Designing a nanobody against PaaC

The target is the bacterial phenylacetate-CoA oxygenase subunit PaaC.

Target sequence: MSTPLFSYLLRHGDNALILAQQLAAWTGKGPILEEDLALANVSLDLLGEARLWLSLAGELEGRGRDEDALAMRRDAAEFRNLLLVEQPNGDFADTMVRQFLFDAWHLPLMRALTRSSDTRIAEIARGTAKEAAYHLERSREWVIRLGDGTEESHQRSAAALNRLWPYTGELFESDAIEAELASEGLATDPAVLRLPWRTTVLDTLAEATLDLPMDAWMQSGGRSGRHGEHLSYLLGEMQYLERLHPGLKW

Starting nanobody, numbered sequentially along the chain: QVQLQESGGGLVQAGGSLRLSCAASGSIFNVEAEGWYRQAPGKEREFVAGIESDGTTEYADSVKGRFTISRDNAKNTVYLQMNSLKPEDTAVYYCAVIKILRINYPTGTTRYGLYWGQGTQVTVSS

Modelled complex:
Amino acid sequence: MSTPLFSYLLRHGDNALILAQQLAAWTGKGPILEEDLALANVSLDLLGEARLWLSLAGELEGRGRDEDALAMRRDAAEFRNLLLVEQPNGDFADTMVRQFLFDAWHLPLMRALTRSSDTRIAEIARGTAKEAAYHLERSREWVIRLGDGTEESHQRSAAALNRLWPYTGELFESDAIEAELASEGLATDPAVLRLPWRTTVLDTLAEATLDLPMDAWMQSGGRSGRHGEHLSYLLGEMQYLERLHPGLKW
Amino acid sequence: QVQLQESGGGLVQAGGSLRLSCAASGSIFNVEAEGWYRQAPGKEREFVAGIESDGTTEYADSVKGRFTISRDNAKNTVYLQMNSLKPEDTAVYYCAVIKILRINYPTGTTRYGLYWGQGTQVTVSS
């Protein structure tokens, strides 16, 4: 088994898992019932994706860790998610802008992975791409509504974009893991996603009447296990009941 | 305002070559990136190739090694050389340009413009 392939699968599984957990935290908090249901549905889609990536990762690792063990019994330093997905929910604008920046990357990535030489990766990507298209349509629409809405919603979405922008550079970083798998046809070079991502983002921001932040020092390291304090909080919330009552449904 | 005009599309046999051109006119200063996208019937528009202002190029996996993007700054024209064409390359090909419209120094923000051409048909027969 290739150690790079296991790490790669963890990256995708951990992205989906952490983002699903973030969205699930909105359940019962919103004043808009229909949006609570939509967020819950996107969260469930991402959780389903995470289970598929982590199940495959566990099989390839060959150490008896299934998707539940990988999700519930790893410490923060073992997680390989993007820093973008672990940024705090903030207000609704923060959550929708984070979702949009992720979705604009996630969809073209899943479409590219449908061509993976590994048929298991290609099949997961094929199913995920359908869901990712809907997620992007929804998050794009919300960014437009918030940006071209009231003065207050515009200011909140602009501030969210400023806060989240430093976490977008990591999306396109090609490291030894990504480069090796791309050369073998198992994955795609993340650098090729930059222009399609940027095109989608600029098209949406223009319609939202939002300006792009000036370039910032880009943050990195989540895919290598270096995370902020908020991830540890999220893992504590997510993993608490499982650690106290392994296998018990609530 | 930027106007983009694609040319060079047509019908070609599998294994053949075509060169697409995208001529830009109007307010063409501060162009940051240019690219080619394609859309087959019933499918979403997909990225093909891009070139940034610093000359950095990127290619979709499906075309890497077969297609080459280049720019002639004197003619304000971007080219897509398509070699070893396959039937699955059949699509309408669109040129796109990203340019800086305004820099707001007090807020530290930049307004970008995204412009599309009308597209040119490429048909690859077996």

All structures and binding outcomes here are computed predictions, not measurements.

Round 1. What does E58Y do? The binder's E58, in CDR2, rests against A191 and V192 on a target helix.

Result: Predicted binding is greatly improved, and E58Y enters the baseline, the best design so far. Y58 touches the same residues, but an aromatic ring probably suits their nonpolar side chains better than a carboxylate, which is costly to shield from water.

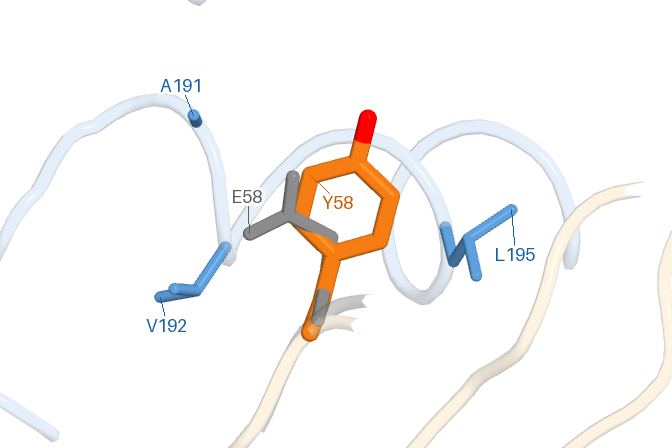
E58Y beside target A191, V192 and L195, with the old side chain in gray, the new one in orange and target residues in blue. In every panel, a dashed line is a polar contact in that particular model; a bond that most other predictions lack is treated as absent in the text.

Round 2. How does I98W fare? The binder's I98, in CDR3, makes a hydrophobic contact with target L202.

Result: The variant ranks far worse and is dropped. It has no reliable bound model, so its contacts are unknown. Tryptophan may be too bulky for the space isoleucine fills.

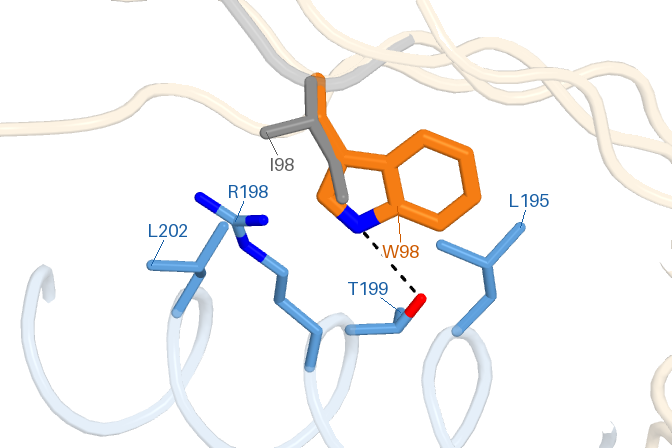
I98W with target L195, R198, T199 and L202.

Round 3. What follows from G108P/L114K, both in CDR3? The binder's G108 shares a backbone hydrogen bond with target M214, while L114 lies against target T199 and D203.

Result: This is expected to be a much weaker binder, and the baseline stays. No dependable complex emerges. Proline restricts the backbone and lacks an amide hydrogen, while lysine puts a charge where leucine packed. Either could be responsible.

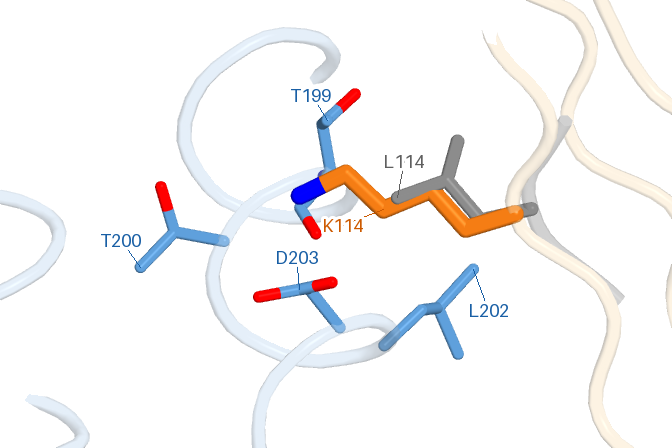
L114K, laid onto the baseline's pose, with target T199, T200, L202 and D203.

Round 4. What is the effect of G50Q? The binder's G50, in CDR2, only grazes target L195.

Result: The predicted effect is strongly negative, so G50 stays. The variant's placement on the target is uncertain. A glycine with little contact may still matter by leaving room, and glutamine could crowd L195 or neighboring binder residues.

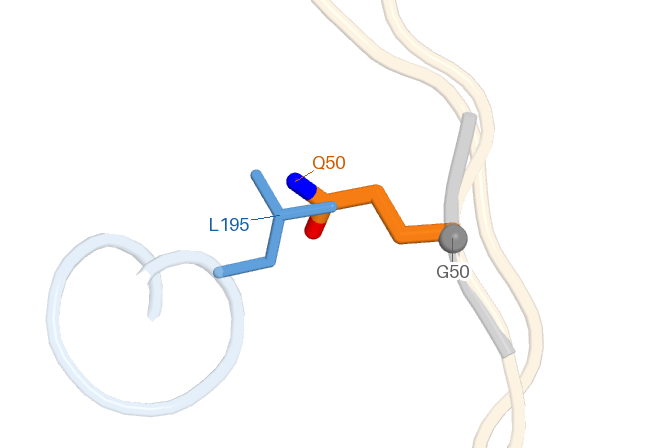
G50Q, laid onto the baseline's pose, with target L195.

Round 5. How does I103T/T110V change things in CDR3? The binder's I103 just brushes M214 in a target loop, and T110 makes a backbone hydrogen bond with L212 in that loop.

Result: The pair is expected to enhance affinity and joins the baseline. V110 keeps the backbone bond, and both new side chains contact M214. Valine resembles threonine with a methyl in place of the hydroxyl, which plausibly suits methionine, though neither mutation is tested alone.

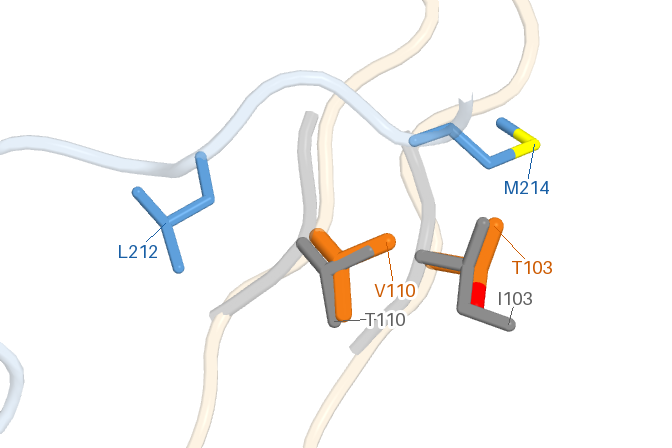
T110V and I103T with target L212 and M214.

Round 6. What happens with L114Y? The binder's L114 sits against T199 and D203 on a target helix.

Result: Predicted binding is sharply reduced, and leucine is retained. With no trustworthy bound structure, the reason is an inference: a long, rigid ring may not fit where the compact leucine does.

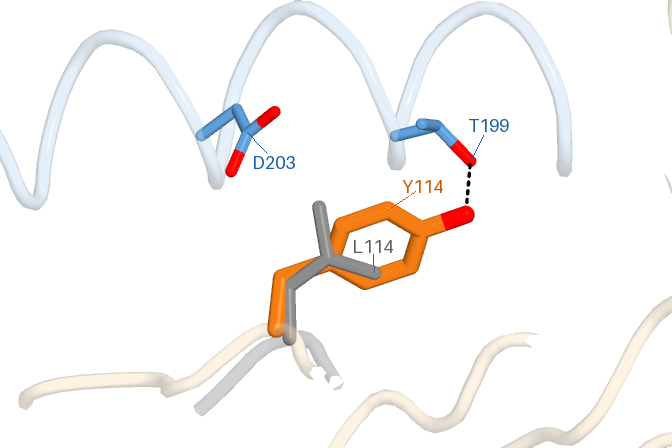
L114Y with target T199 and D203.

Round 7. Where does A33V/Y112Q lead? The binder's A33, in CDR1, has only slight contact with target L195. Y112, in CDR3, hydrogen-bonds to target R198 and packs against R198, L202 and L212.

Result: The design ranks much worse and is set aside. V33 now packs against L195. Q112 keeps the hydrogen bond and both leucine contacts but no longer packs against R198. Glutamine may cover this patch less well than a ring, or valine may be a tight fit; the round cannot separate the two.

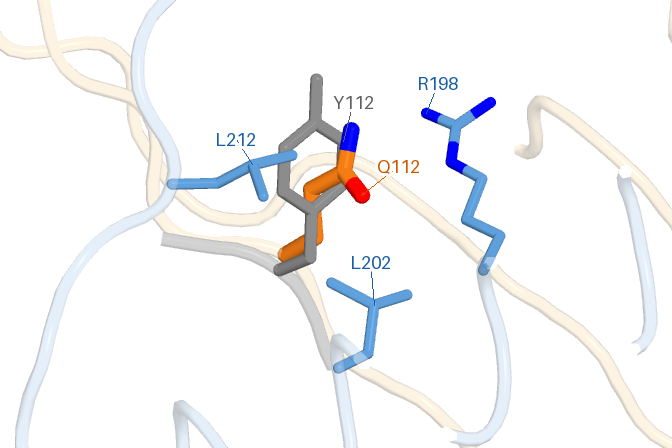
Y112Q with target R198, L202 and L212.

Round 8. What does Y58H do? In the current baseline, the binder's Y58 contacts target A191, V192 and L195.

Result: Predicted binding is essentially unchanged, and Y58 stays. H58 holds A191 and V192 but loses L195, while the binder's A33 gains packing against L195 and E32 against R198. A smaller flat ring seems sufficient, suggesting that tyrosine's hydroxyl is not essential.

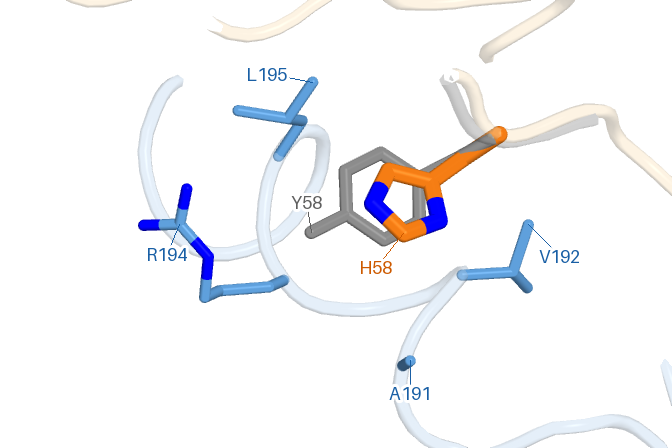
Y58H with target A191, V192, R194 and L195.

Round 9. How does A33G/I51L fare? The binder's A33 and its CDR2 residue I51 both lie at the edge of contact with target L195.

Result: The pair is expected to reduce affinity greatly and is discarded. G33 has no lasting target contact, and L51 remains marginal. These small changes hardly explain the drop. Added flexibility at 33 or altered internal packing at 51 might unsettle the binding loops.

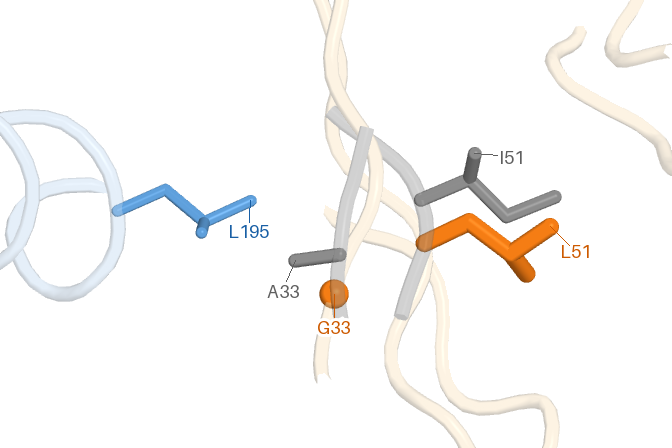
I51L and A33G with target L195.

Round 10. What comes of Y58L/T103S? The binder's Y58 covers target A191, V192 and L195, and T103 leans on target M214.

Result: This is expected to be a weaker binder, so the baseline holds. L58 loses V192, S103 only skims M214, and the binder's I98 no longer packs against R198. Losing the ring, the threonine methyl or both probably thins the nonpolar contact.

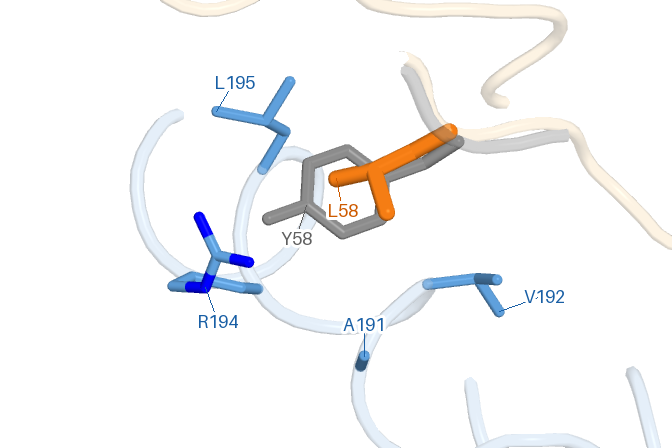
Y58L with target A191, V192, R194 and L195.

Round 11. What is the effect of T56S/I100P/P106A? The binder's T56 is in CDR2, and I100 and P106 are in CDR3. None touches the target consistently.

Result: The variant ranks better and becomes the baseline. The new residues make no regular target contact either. Elsewhere, binder E32 packs against R198, A33 packs against L195, and E44 forms a salt bridge with target R111. Each of these also appears in a variant that ranks no better than its baseline, so they do not settle the cause. Moving a proline may favor CDR3's bound shape, but no single mutation can be credited.

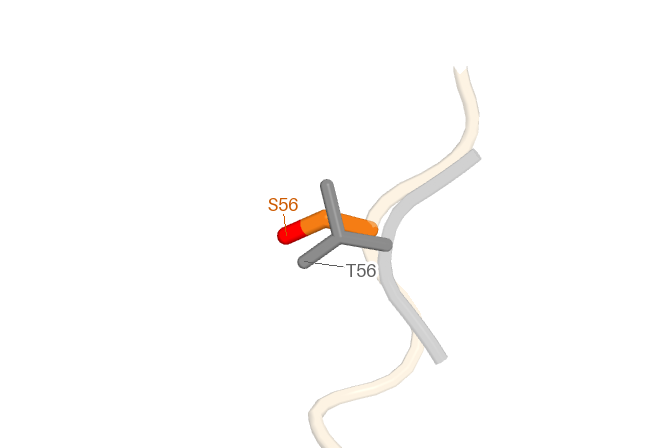
T56S, with no target residue close enough to be drawn.

Round 12. What does R111K do? This R111 is the binder's own, in CDR3. It forms a salt bridge with target D211 in the starting design but now only grazes it.

Result: The predicted effect is neutral, and arginine is kept. K111 is just as loosely engaged, so exchanging one positive side chain for another probably changes little.

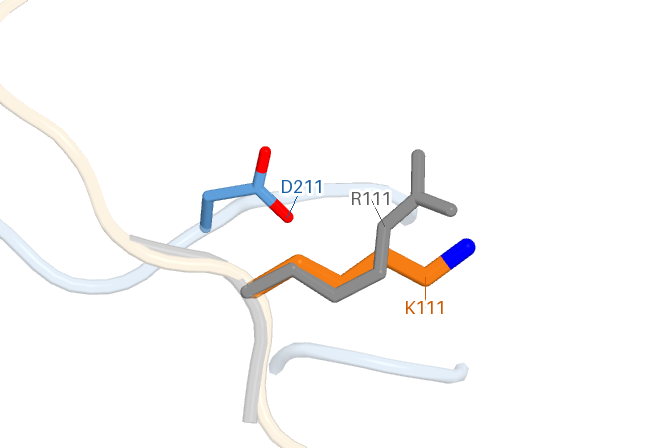
Binder R111K with target D211.

Round 13. How does Y59Q/V110F/Y112L turn out? The binder's Y59, in CDR2, makes slight contact with target V192. V110 has its backbone bond to target L212, and Y112 hydrogen-bonds to R198 while packing against L202 and L212.

Result: Predicted binding is reduced, and the mutations are dropped. Q59 remains peripheral, and F110 keeps the backbone bond while adding contact with L212, P213 and M214. L112 retains the leucine contacts but cannot hydrogen-bond to R198 through its side chain. The binder also loses E52's salt bridge with R194 and the packing of E32 and A33. These losses may outweigh the new contacts at 110.

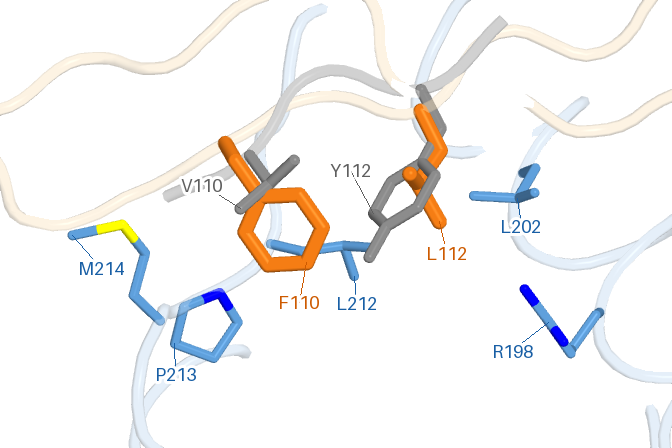
V110F and Y112L with target R198, L202, L212, P213 and M214.

Round 14. What follows from I98W/G108P/Y112R? The binder's I98 packs against target R198 and L202, G108 bonds to the M214 backbone, and Y112 engages R198, L202 and L212.

Result: The design ranks far worse and is not kept. No convincing complex is predicted. I98W alone ranks poorly in round 2 and could account for this, although proline may also distort the loop, and R112 would bring a positive charge near target R198.

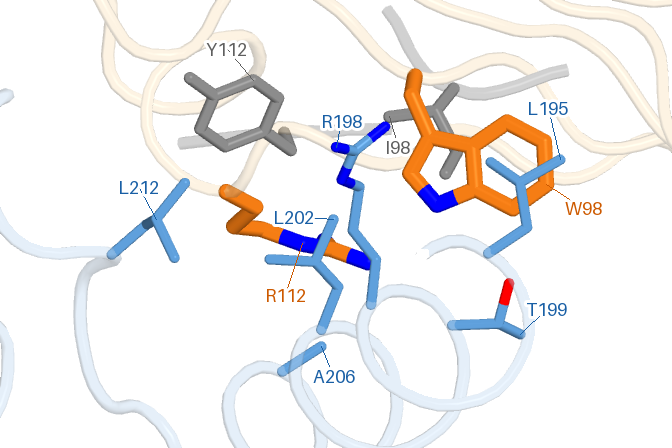
I98W and Y112R with target L195, R198, T199, L202, A206 and L212.

The best design is the round 11 baseline, carrying T56S/E58Y/I100P/I103T/P106A/T110V. It is expected to be a much stronger binder than the start, and its interface is modelled with confidence.

Final sequence: QVQLQESGGGLVQAGGSLRLSCAASGSIFNVEAEGWYRQAPGKEREFVAGIESDGSTYYADSVKGRFTISRDNAKNTVYLQMNSLKPEDTAVYYCAVIKPLRTNYATGTVRYGLYWGQGTQVTVSS

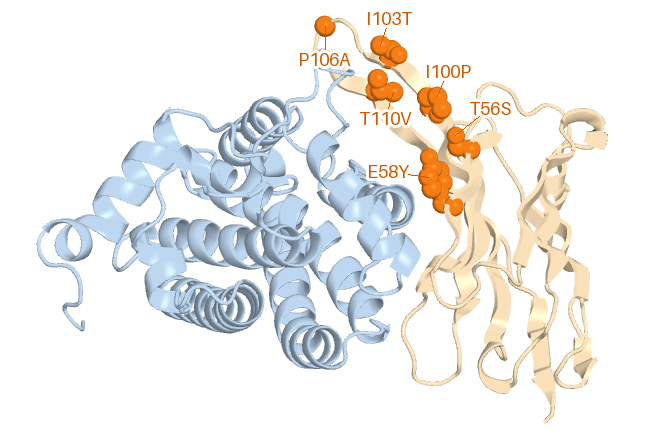
The final complex, with the target in pale blue, the binder in pale orange and side chains that differ from the start as orange spheres.

What does this target want from a binder? The predictions favor close nonpolar packing along its helical surface from A191 to D203. The clearest gain is a ring at binder position 58 over A191 and V192, with tyrosine and histidine about equal. The best design also places A33 and F47 against L195, I98 against R198 and L202, and Y37, L114 and W116 against T199. Y112 combines packing with a hydrogen bond to R198, and every variant replacing it ranks worse, though always alongside other mutations.

At the target's L212 to M214 loop, the predictions favor keeping the backbone bonds from binder G108 and V110, with T103 and Y105 against M214. Binder E32 and E52 supply negative charge for target R194, and E32 also pairs with R198, although neither is tested by mutation.

The predictions argue against glutamine at binder position 50, tryptophan at 98 and tyrosine at 114, each larger than the residue it replaces. Proline at 108 and changes at 33 are also suspect, on evidence from combined mutations only.